# Designing a minibinder against TsaE

The target is the tRNA threonylcarbamoyladenosine biosynthesis protein TsaE from Eubacteriales.

Target sequence: MQYYSRSPEQTEEIGARYAGELRPGDVVALEGDLGAGKTAFVRGVLRGLGYAGRVTSPTFAVANEYEAPRGAVVHCDMYRILDEETLYELGFEEYLDGRRIVLVEWSENIAYALPEKRKTVRISYGDGPEGRTIETVEAL

Starting binder, the first reference: GISPKLLARMDRFYEIMARHLGADSPLTQEFRREREAAVRAGKSDKEAKALQIAYWKRSWKEAARQQ

Co-folded model of the target and the binder:
């Protein structure tokens, strides 16, 4: 499925709609260049799950966990995760417990540790300075 | 030997494997047997971590195949 966004607010709206397709245990690879809008999309997803709190980038924390009325979510940024032992020391496997929706930025760094059957969201630059194309790909 | 903390983590990982593959899956049962063997053999925490990482990688390939 493909969506077009003209602003960060529209990216959040698309994320909120996408939340309706998510189920406990889903793993979503978030793909896109730096600054493409991945965190805005995640903020939208959390809003769609009923989360009212602050949503921030997990770049320094590596993983931010959220308990929303309609789902538990963990949002991970794996940019700095360069080997298996570092990932292991984070306890990442415990997020794959079937309860949490797992949203992973830079998932290619940890492809070996993710289900091969996973959803993908690709955010790329579109027309105009704030334009974005958002593509959602099903796990099947 | 393997620390109690790591043993508990391996048990939680067994539960994750059982959820995704089924408790009766050969791979899930193999991990349980290998964890018990590592305890009996007096393996180190380093060796136990390597064991869990190896099964972590294998379990996701197997889970995808079953779906």

All structures and outcomes here are computed predictions, and none has been confirmed by experiment.

## 1. Binder position 49

What happens when p.Lys49Tyr puts an aromatic ring in place of a positive charge on helix 3?

Prediction: Predicted affinity falls, and the reference stays. Lys49 rests against the target's Tyr88 and forms a salt bridge with its Glu89. Tyrosine cannot supply that charge pairing, which may explain the loss, although the variant has no reliable modelled placement to inspect.

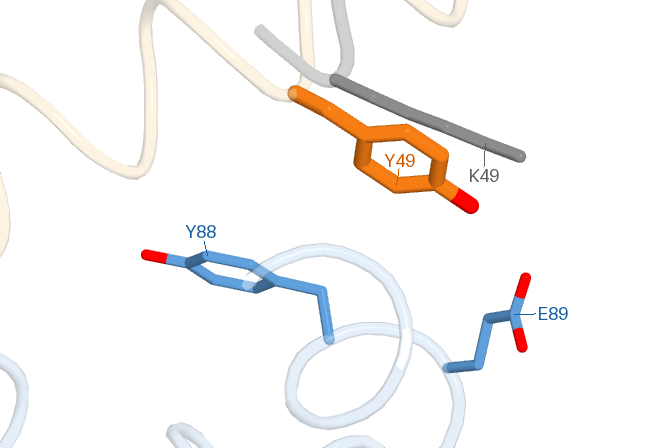
The change p.Lys49Tyr beside target Tyr88 and Glu89, with the old side chain in gray, the new one in orange and target residues in blue. The close-ups each come from a single predicted structure, whose polar contacts are dashed; the discussion ignores those that don't recur across predictions.

## 2. Binder position 20

How does the binder respond to a larger ring on helix 1, p.His20Tyr?

Prediction: Predicted affinity rises, making this variant the reference. His20 hydrogen-bonds to the backbone of target Leu96, whereas Tyr20 lies against target Pro115. Leu96 now meets binder Ile16 and gains a backbone hydrogen bond from binder Arg19. Aromatic rings often sit well against proline, so this pairing and the neighbouring adjustments may both help.

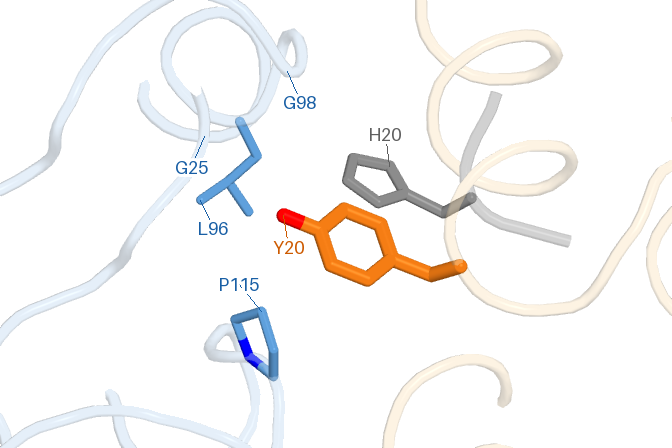
The change p.His20Tyr, with target Gly25, Leu96, Gly98 and Pro115.

## 3. Binder position 63

Does a longer, acidic side chain late in helix 3, p.Ala63Glu, make a difference?

Prediction: It raises predicted affinity, and Glu63 joins Tyr20 in the reference. Alanine has no persistent partner here. Glutamate reaches target Pro115 and Glu116 and hydrogen-bonds to the backbone of Glu116 and Lys117. A carboxylate is a good acceptor for backbone amides, and these bonds plausibly outweigh the loss of the one between binder Arg19 and target Leu96.

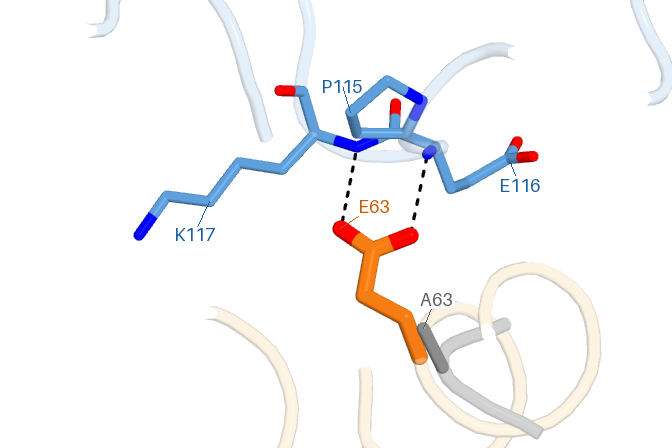
The change p.Ala63Glu, with target Pro115, Glu116 and Lys117.

## 4. Binder position 52

What follows when p.Gln52Trp exchanges an amide on helix 3 for an indole?

Prediction: Predicted affinity falls sharply, so Gln52 stays. Glutamine touches target Tyr88 and hydrogen-bonds to target Glu93; tryptophan touches both without that bond. Some contacts appear elsewhere, but binder Arg9 loses its salt bridge to target Glu94, and binder Phe13 and Ile53 part from target Glu93 and Tyr88, respectively. The bulky ring seems to unsettle its surroundings.

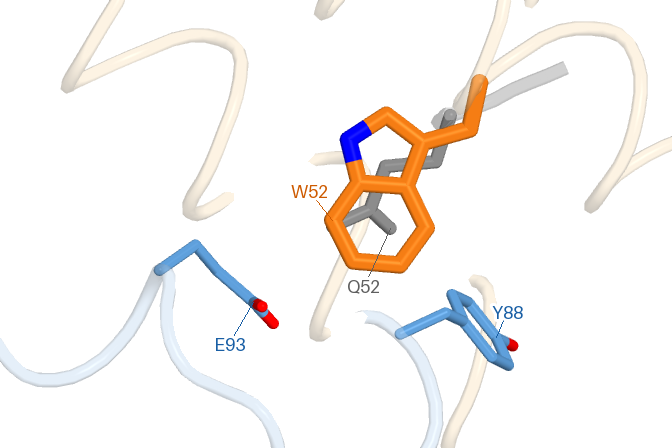
The change p.Gln52Trp, with target Tyr88 and Glu93.

## 5. Binder position 19

With p.Arg19Lys on helix 1, does it matter which side chain carries the positive charge?

Prediction: Predicted affinity is about level, and the reference keeps Arg19. Arginine lies against target Gly98, while lysine meets both Gly98 and Asp97. Binder Gln52 gains a hydrogen bond to target Tyr88 as binder Ile16 leaves target Glu93. Either long, basic residue appears acceptable beside this loop.

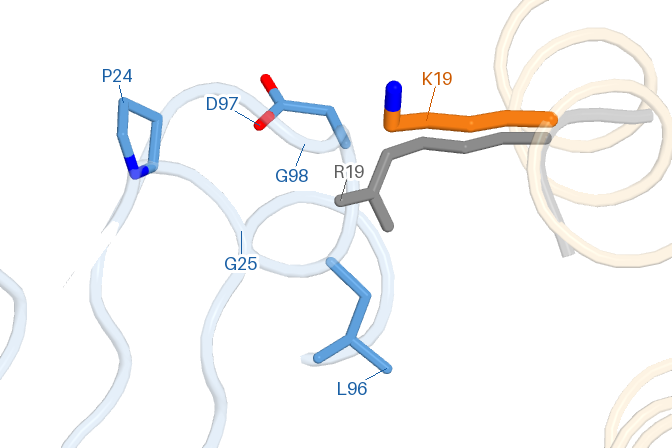
The change p.Arg19Lys, with target residues including Leu96, Asp97 and Gly98.

## 6. Binder position 20

Suppose p.Tyr20Gln replaces the ring with a flexible amide. What then?

Prediction: There is a large fall in predicted affinity, and Tyr20 is retained. Tyrosine contacts target Pro115, but the glutamine variant cannot be placed on the target with confidence. Together with the earlier preference for tyrosine over histidine, this suggests that a broad aromatic face suits the site.

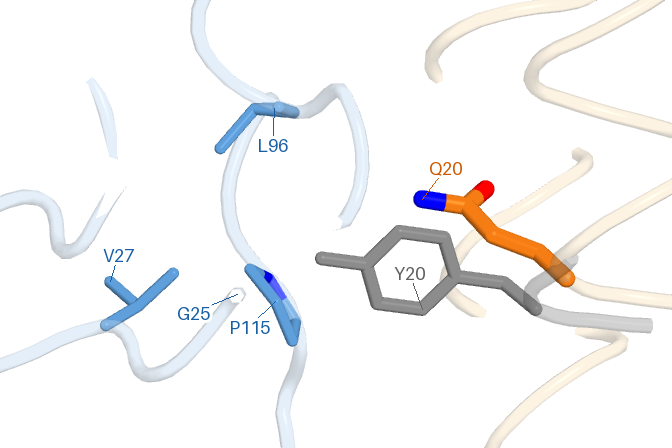
The change p.Tyr20Gln, with target Gly25, Val27, Leu96 and Pro115.

## 7. Binder position 16

How does a tyrosine fare one helical turn earlier, as p.Ile16Tyr?

Prediction: Predicted affinity falls steeply, leaving Ile16 in place. Isoleucine contacts target Glu93 and Leu96, and tyrosine keeps only Leu96. Among other shifts, binder Phe13 also loses Glu93, and binder Ile53 loses target Glu84. A long, rigid ring may fit poorly in a space that accommodates a compact aliphatic group.

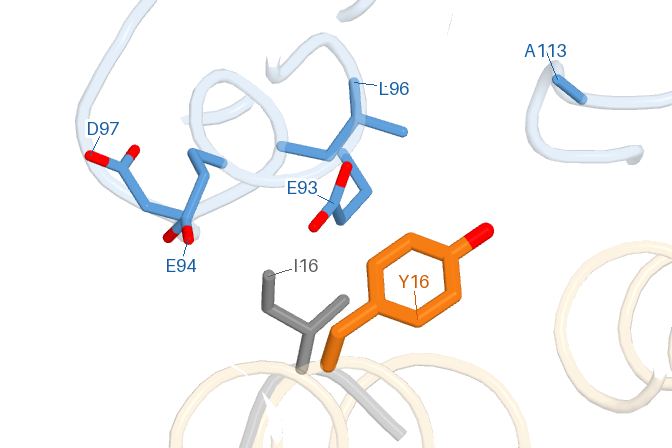
The change p.Ile16Tyr, with target Glu93, Glu94, Leu96, Asp97 and Ala113.

## 8. Binder position 9

What does a short, nonpolar residue early in helix 1, p.Arg9Val, do?

Prediction: It lowers predicted affinity greatly, and the reference is unchanged. Arg9 forms salt bridges with target Glu93 and Glu94, lies along target Tyr88 and hydrogen-bonds to that residue's backbone. The variant's binding geometry is uncertain, but valine has neither the charge nor the reach for this role, a likely cause of the drop.

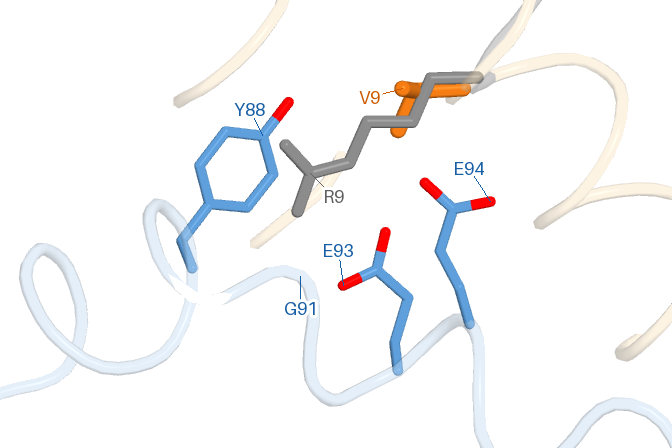
The change p.Arg9Val laid onto the reference's pose, with target Tyr88, Gly91, Glu93 and Glu94.

## 9. Binder position 60

What is the effect of shrinking a ring on helix 3 through p.Trp60His?

Prediction: Predicted affinity hardly moves, and Trp60 stays. Tryptophan covers target Leu96, Ala113, Leu114 and Pro115 and hydrogen-bonds to the Ala113 backbone. Histidine keeps all of this except Leu96, which binder Tyr20 now touches, and adds a bond to the Leu114 backbone. That extra polar contact may compensate for the smaller surface.

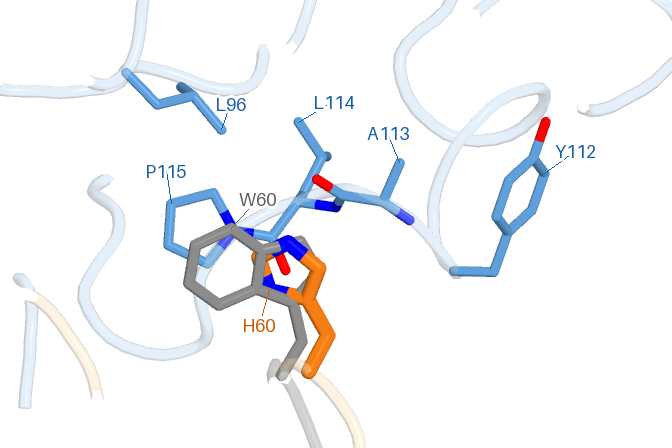
The change p.Trp60His, with target Leu96 and Tyr112 through Pro115.

## 10. Binder positions 20 and 43

What comes of pairing the reversion p.Tyr20His with a loop change, p.Lys43Ser?

Prediction: Predicted affinity falls, and neither change is kept. His20 retains tyrosine's contact with target Pro115 and bonds to the target's Leu96 backbone, while neither residue at position 43 engages the target steadily. Binder Ile16 loses target Glu93, and binder Glu63 loses its bond to target Lys117. Variant 2 points toward histidine as a cause, though an effect of serine cannot be excluded.

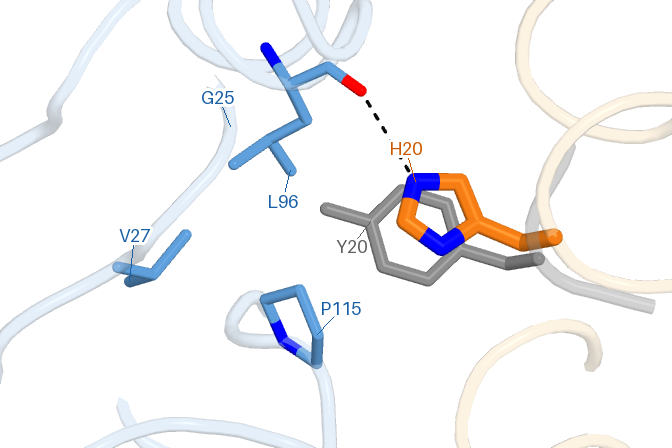
The change p.Tyr20His, with target Gly25, Val27, Leu96 and Pro115.

## 11. Binder position 63

How does a branched hydrocarbon compare with a carboxylate in p.Glu63Ile?

Prediction: The variant falls below the reference in predicted affinity, so Glu63 remains. Glutamate engages the target loop from Pro115 to Lys117, whereas isoleucine makes no lasting contact. Like the original alanine, it has no side-chain acceptor, supporting the idea that backbone hydrogen bonds are what this position contributes.

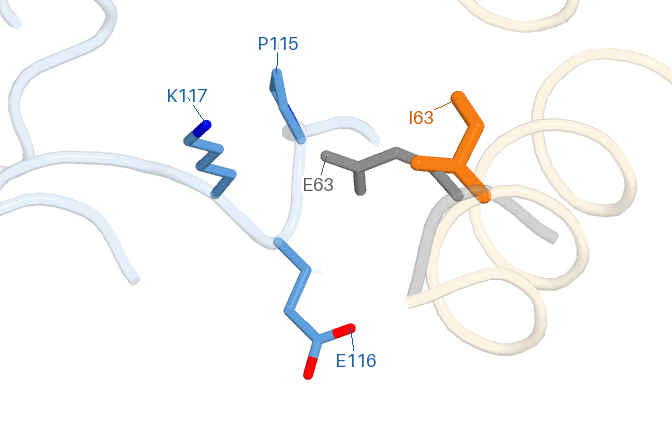
The change p.Glu63Ile, with target Pro115, Glu116 and Lys117.

## 12. Binder position 16

What if p.Ile16Arg adds another positive charge to helix 1?

Prediction: Predicted affinity falls a long way, and the change is dropped. Ile16 sits against target Glu93 and Leu96; with arginine, no dependable arrangement of the complex emerges. Despite the acidic residues nearby, the position probably needs compact nonpolar packing, which would also account for the tyrosine result.

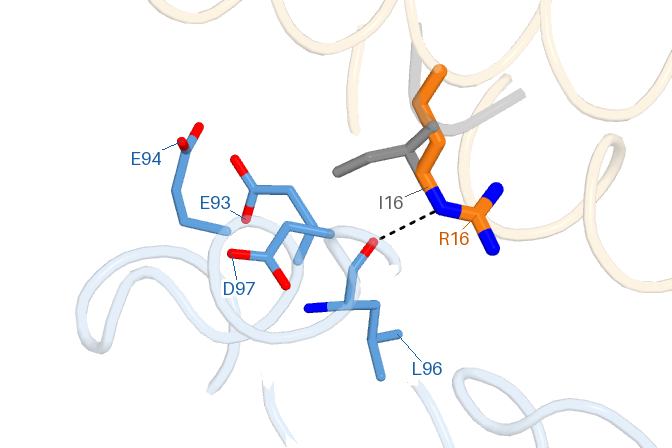
The change p.Ile16Arg, with target Glu93, Glu94, Leu96 and Asp97.

## 13. Binder position 12

Where does p.Arg12His, also on helix 1, leave the design?

Prediction: Far lower in predicted affinity, so the reference keeps Arg12. Arginine forms a salt bridge with target Glu94. Histidine is shorter and mostly uncharged at neutral pH, so it probably cannot sustain that pairing, although the variant is modelled too uncertainly to show its contacts.

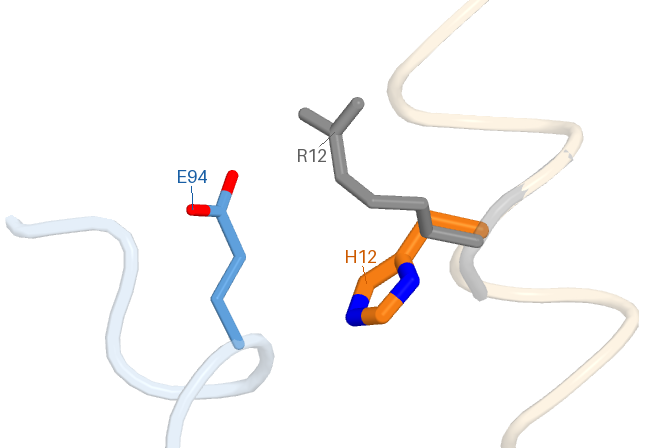
The change p.Arg12His, with target Glu94.

## 14. Binder positions 49 and 53

How do p.Lys49Met and p.Ile53Val act together on helix 3?

Prediction: The pair lowers predicted affinity and is set aside. Both positions still touch target Tyr88, but Met49 lacks lysine's salt bridge to target Glu89, and Val53 lacks isoleucine's contacts with target Glu84 and Glu85. The lost charge, the shorter reach or both could be responsible.

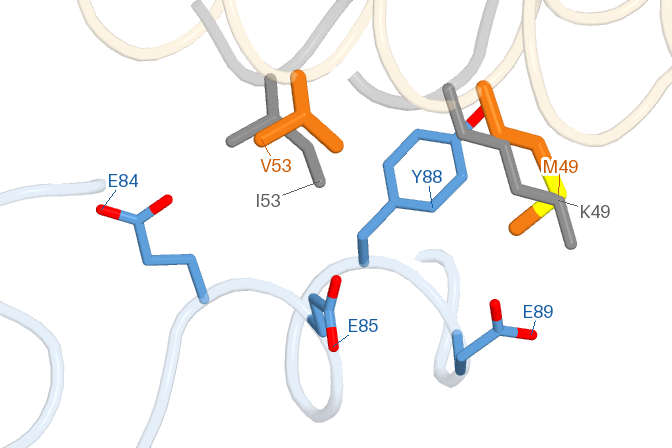
The changes p.Lys49Met and p.Ile53Val, with target Glu84, Glu85, Tyr88 and Glu89.

## 15. Binder position 16

Does moving a side chain's branch point, as p.Ile16Leu does, matter?

Prediction: Predicted affinity is essentially unchanged, and Ile16 stays. Leucine meets the same target residues, Glu93 and Leu96, with a few contacts shifting elsewhere. Set beside tyrosine and arginine, this suggests that moderate size and aliphatic character count for more than exact branching.

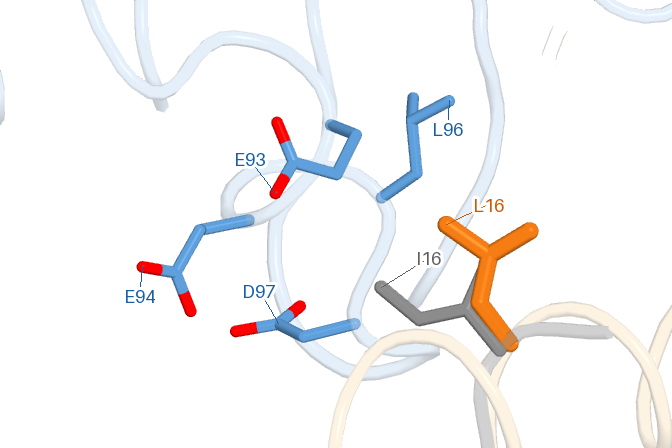
The change p.Ile16Leu, with target Glu93, Glu94, Leu96 and Asp97.

## 16. Binder positions 60 and 63

What results from combining p.Trp60Arg with p.Glu63Leu?

Prediction: A steep fall in predicted affinity, with neither change carried forward. In the reference, Trp60 and Glu63 lie along the target from Ala113 to Lys117 and bond to its backbone. The variant has no trustworthy placement. Removing both ring and carboxylate plausibly releases this stretch, but their shares in the loss cannot be separated.

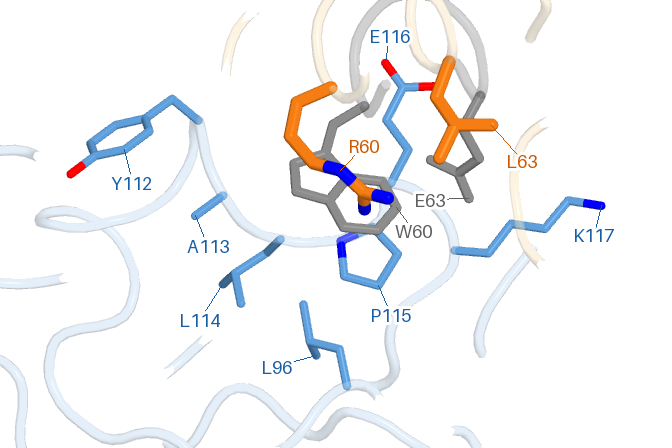
The changes p.Trp60Arg and p.Glu63Leu, with target Leu96 and Tyr112 through Lys117.

## 17. Binder positions 52 and 53

And what results from combining p.Gln52His with p.Ile53Arg?

Prediction: Predicted affinity rises sharply, and both changes enter the reference. His52 touches target Tyr88 and Glu93, hydrogen-bonding to Tyr88 where glutamine bonds to Glu93. Arg53 keeps isoleucine's contacts with target Glu84 and Tyr88 but loses Glu85. Binder Trp56 gains a bond to the target's Ala113 backbone, while binder Ile16 leaves Glu93.

The small ring may fit where tryptophan does not, and arginine may complement the acidic helix, although it shows no salt bridge. Neither change is tested alone, so the gain belongs to the pair.

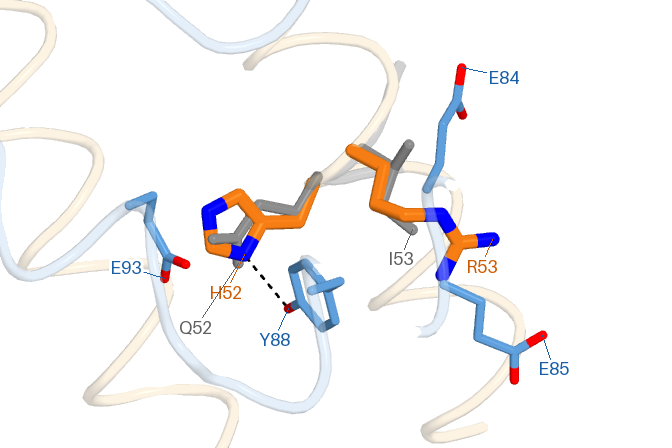
The changes p.Gln52His and p.Ile53Arg, with target Glu84, Glu85, Tyr88 and Glu93.

## 18. Binder position 66

What does a positive charge at the end of helix 3, p.Gln66Arg, bring?

Prediction: Predicted affinity falls, and Gln66 is retained. Neither side chain makes sustained contact with the target. The distant binder Ile16 loses touch with target Asp97, but the contacts offer no clear explanation.

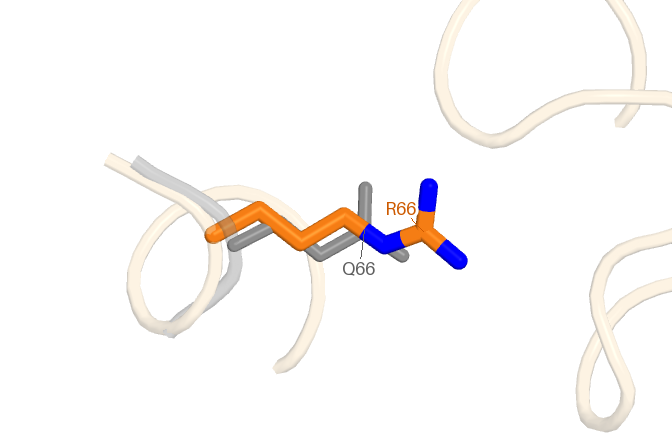
The change p.Gln66Arg, with no target residue near enough to be drawn.

## What TsaE wants from a binder

The best design overall is variant 17, which carries p.His20Tyr, p.Gln52His, p.Ile53Arg and p.Ala63Glu. Its predicted affinity is far above that of the starting binder, and its interface is modelled with confidence.

Final sequence: GISPKLLARMDRFYEIMARYLGADSPLTQEFRREREAAVRAGKSDKEAKALHRAYWKRSWKEEARQQ

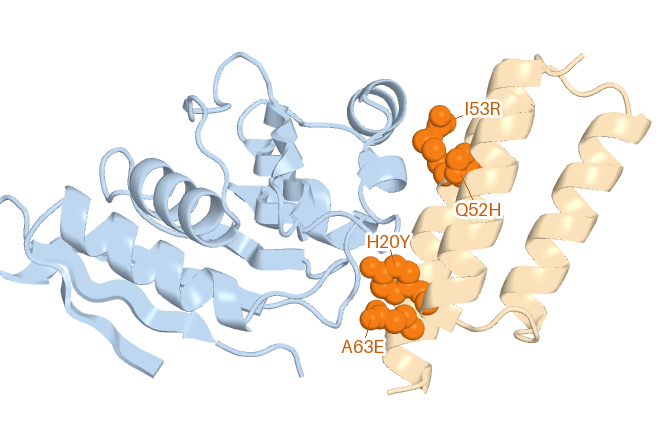
The whole final complex, with the target in pale blue, the binder in pale orange and side chains that differ from the start as orange spheres.

On binder helix 1, the predictions favor arginines at positions 9 and 12, facing target Glu93 and Glu94. They favor isoleucine or leucine at 16, against target Leu96, and tyrosine at 20, against target Pro115. Position 19 accepts arginine or lysine.

On helix 3, they favor Lys49 opposite target Glu89, and His52 together with Arg53 around target Tyr88. Farther along, they favor a ring that can donate a hydrogen bond at 60, either tryptophan or histidine, and glutamate at 63, both engaging the target's backbone between Ala113 and Lys117. Binder Trp56 lies against a patch that includes target Leu87, Phe92 and Ala113, and binder Lys57 pairs with target Glu84, though no variant tests either position.

The predictions disfavor removing the positive charges at binder positions 9, 12 and 49, placing tyrosine at 16 or tryptophan at 52, replacing Tyr20 with a smaller polar residue, and making position 63 nonpolar. Although the site is acidic, arginine at 16 or 66 lowers predicted affinity, so added charge appears useful only where the local shape and chemistry suit it.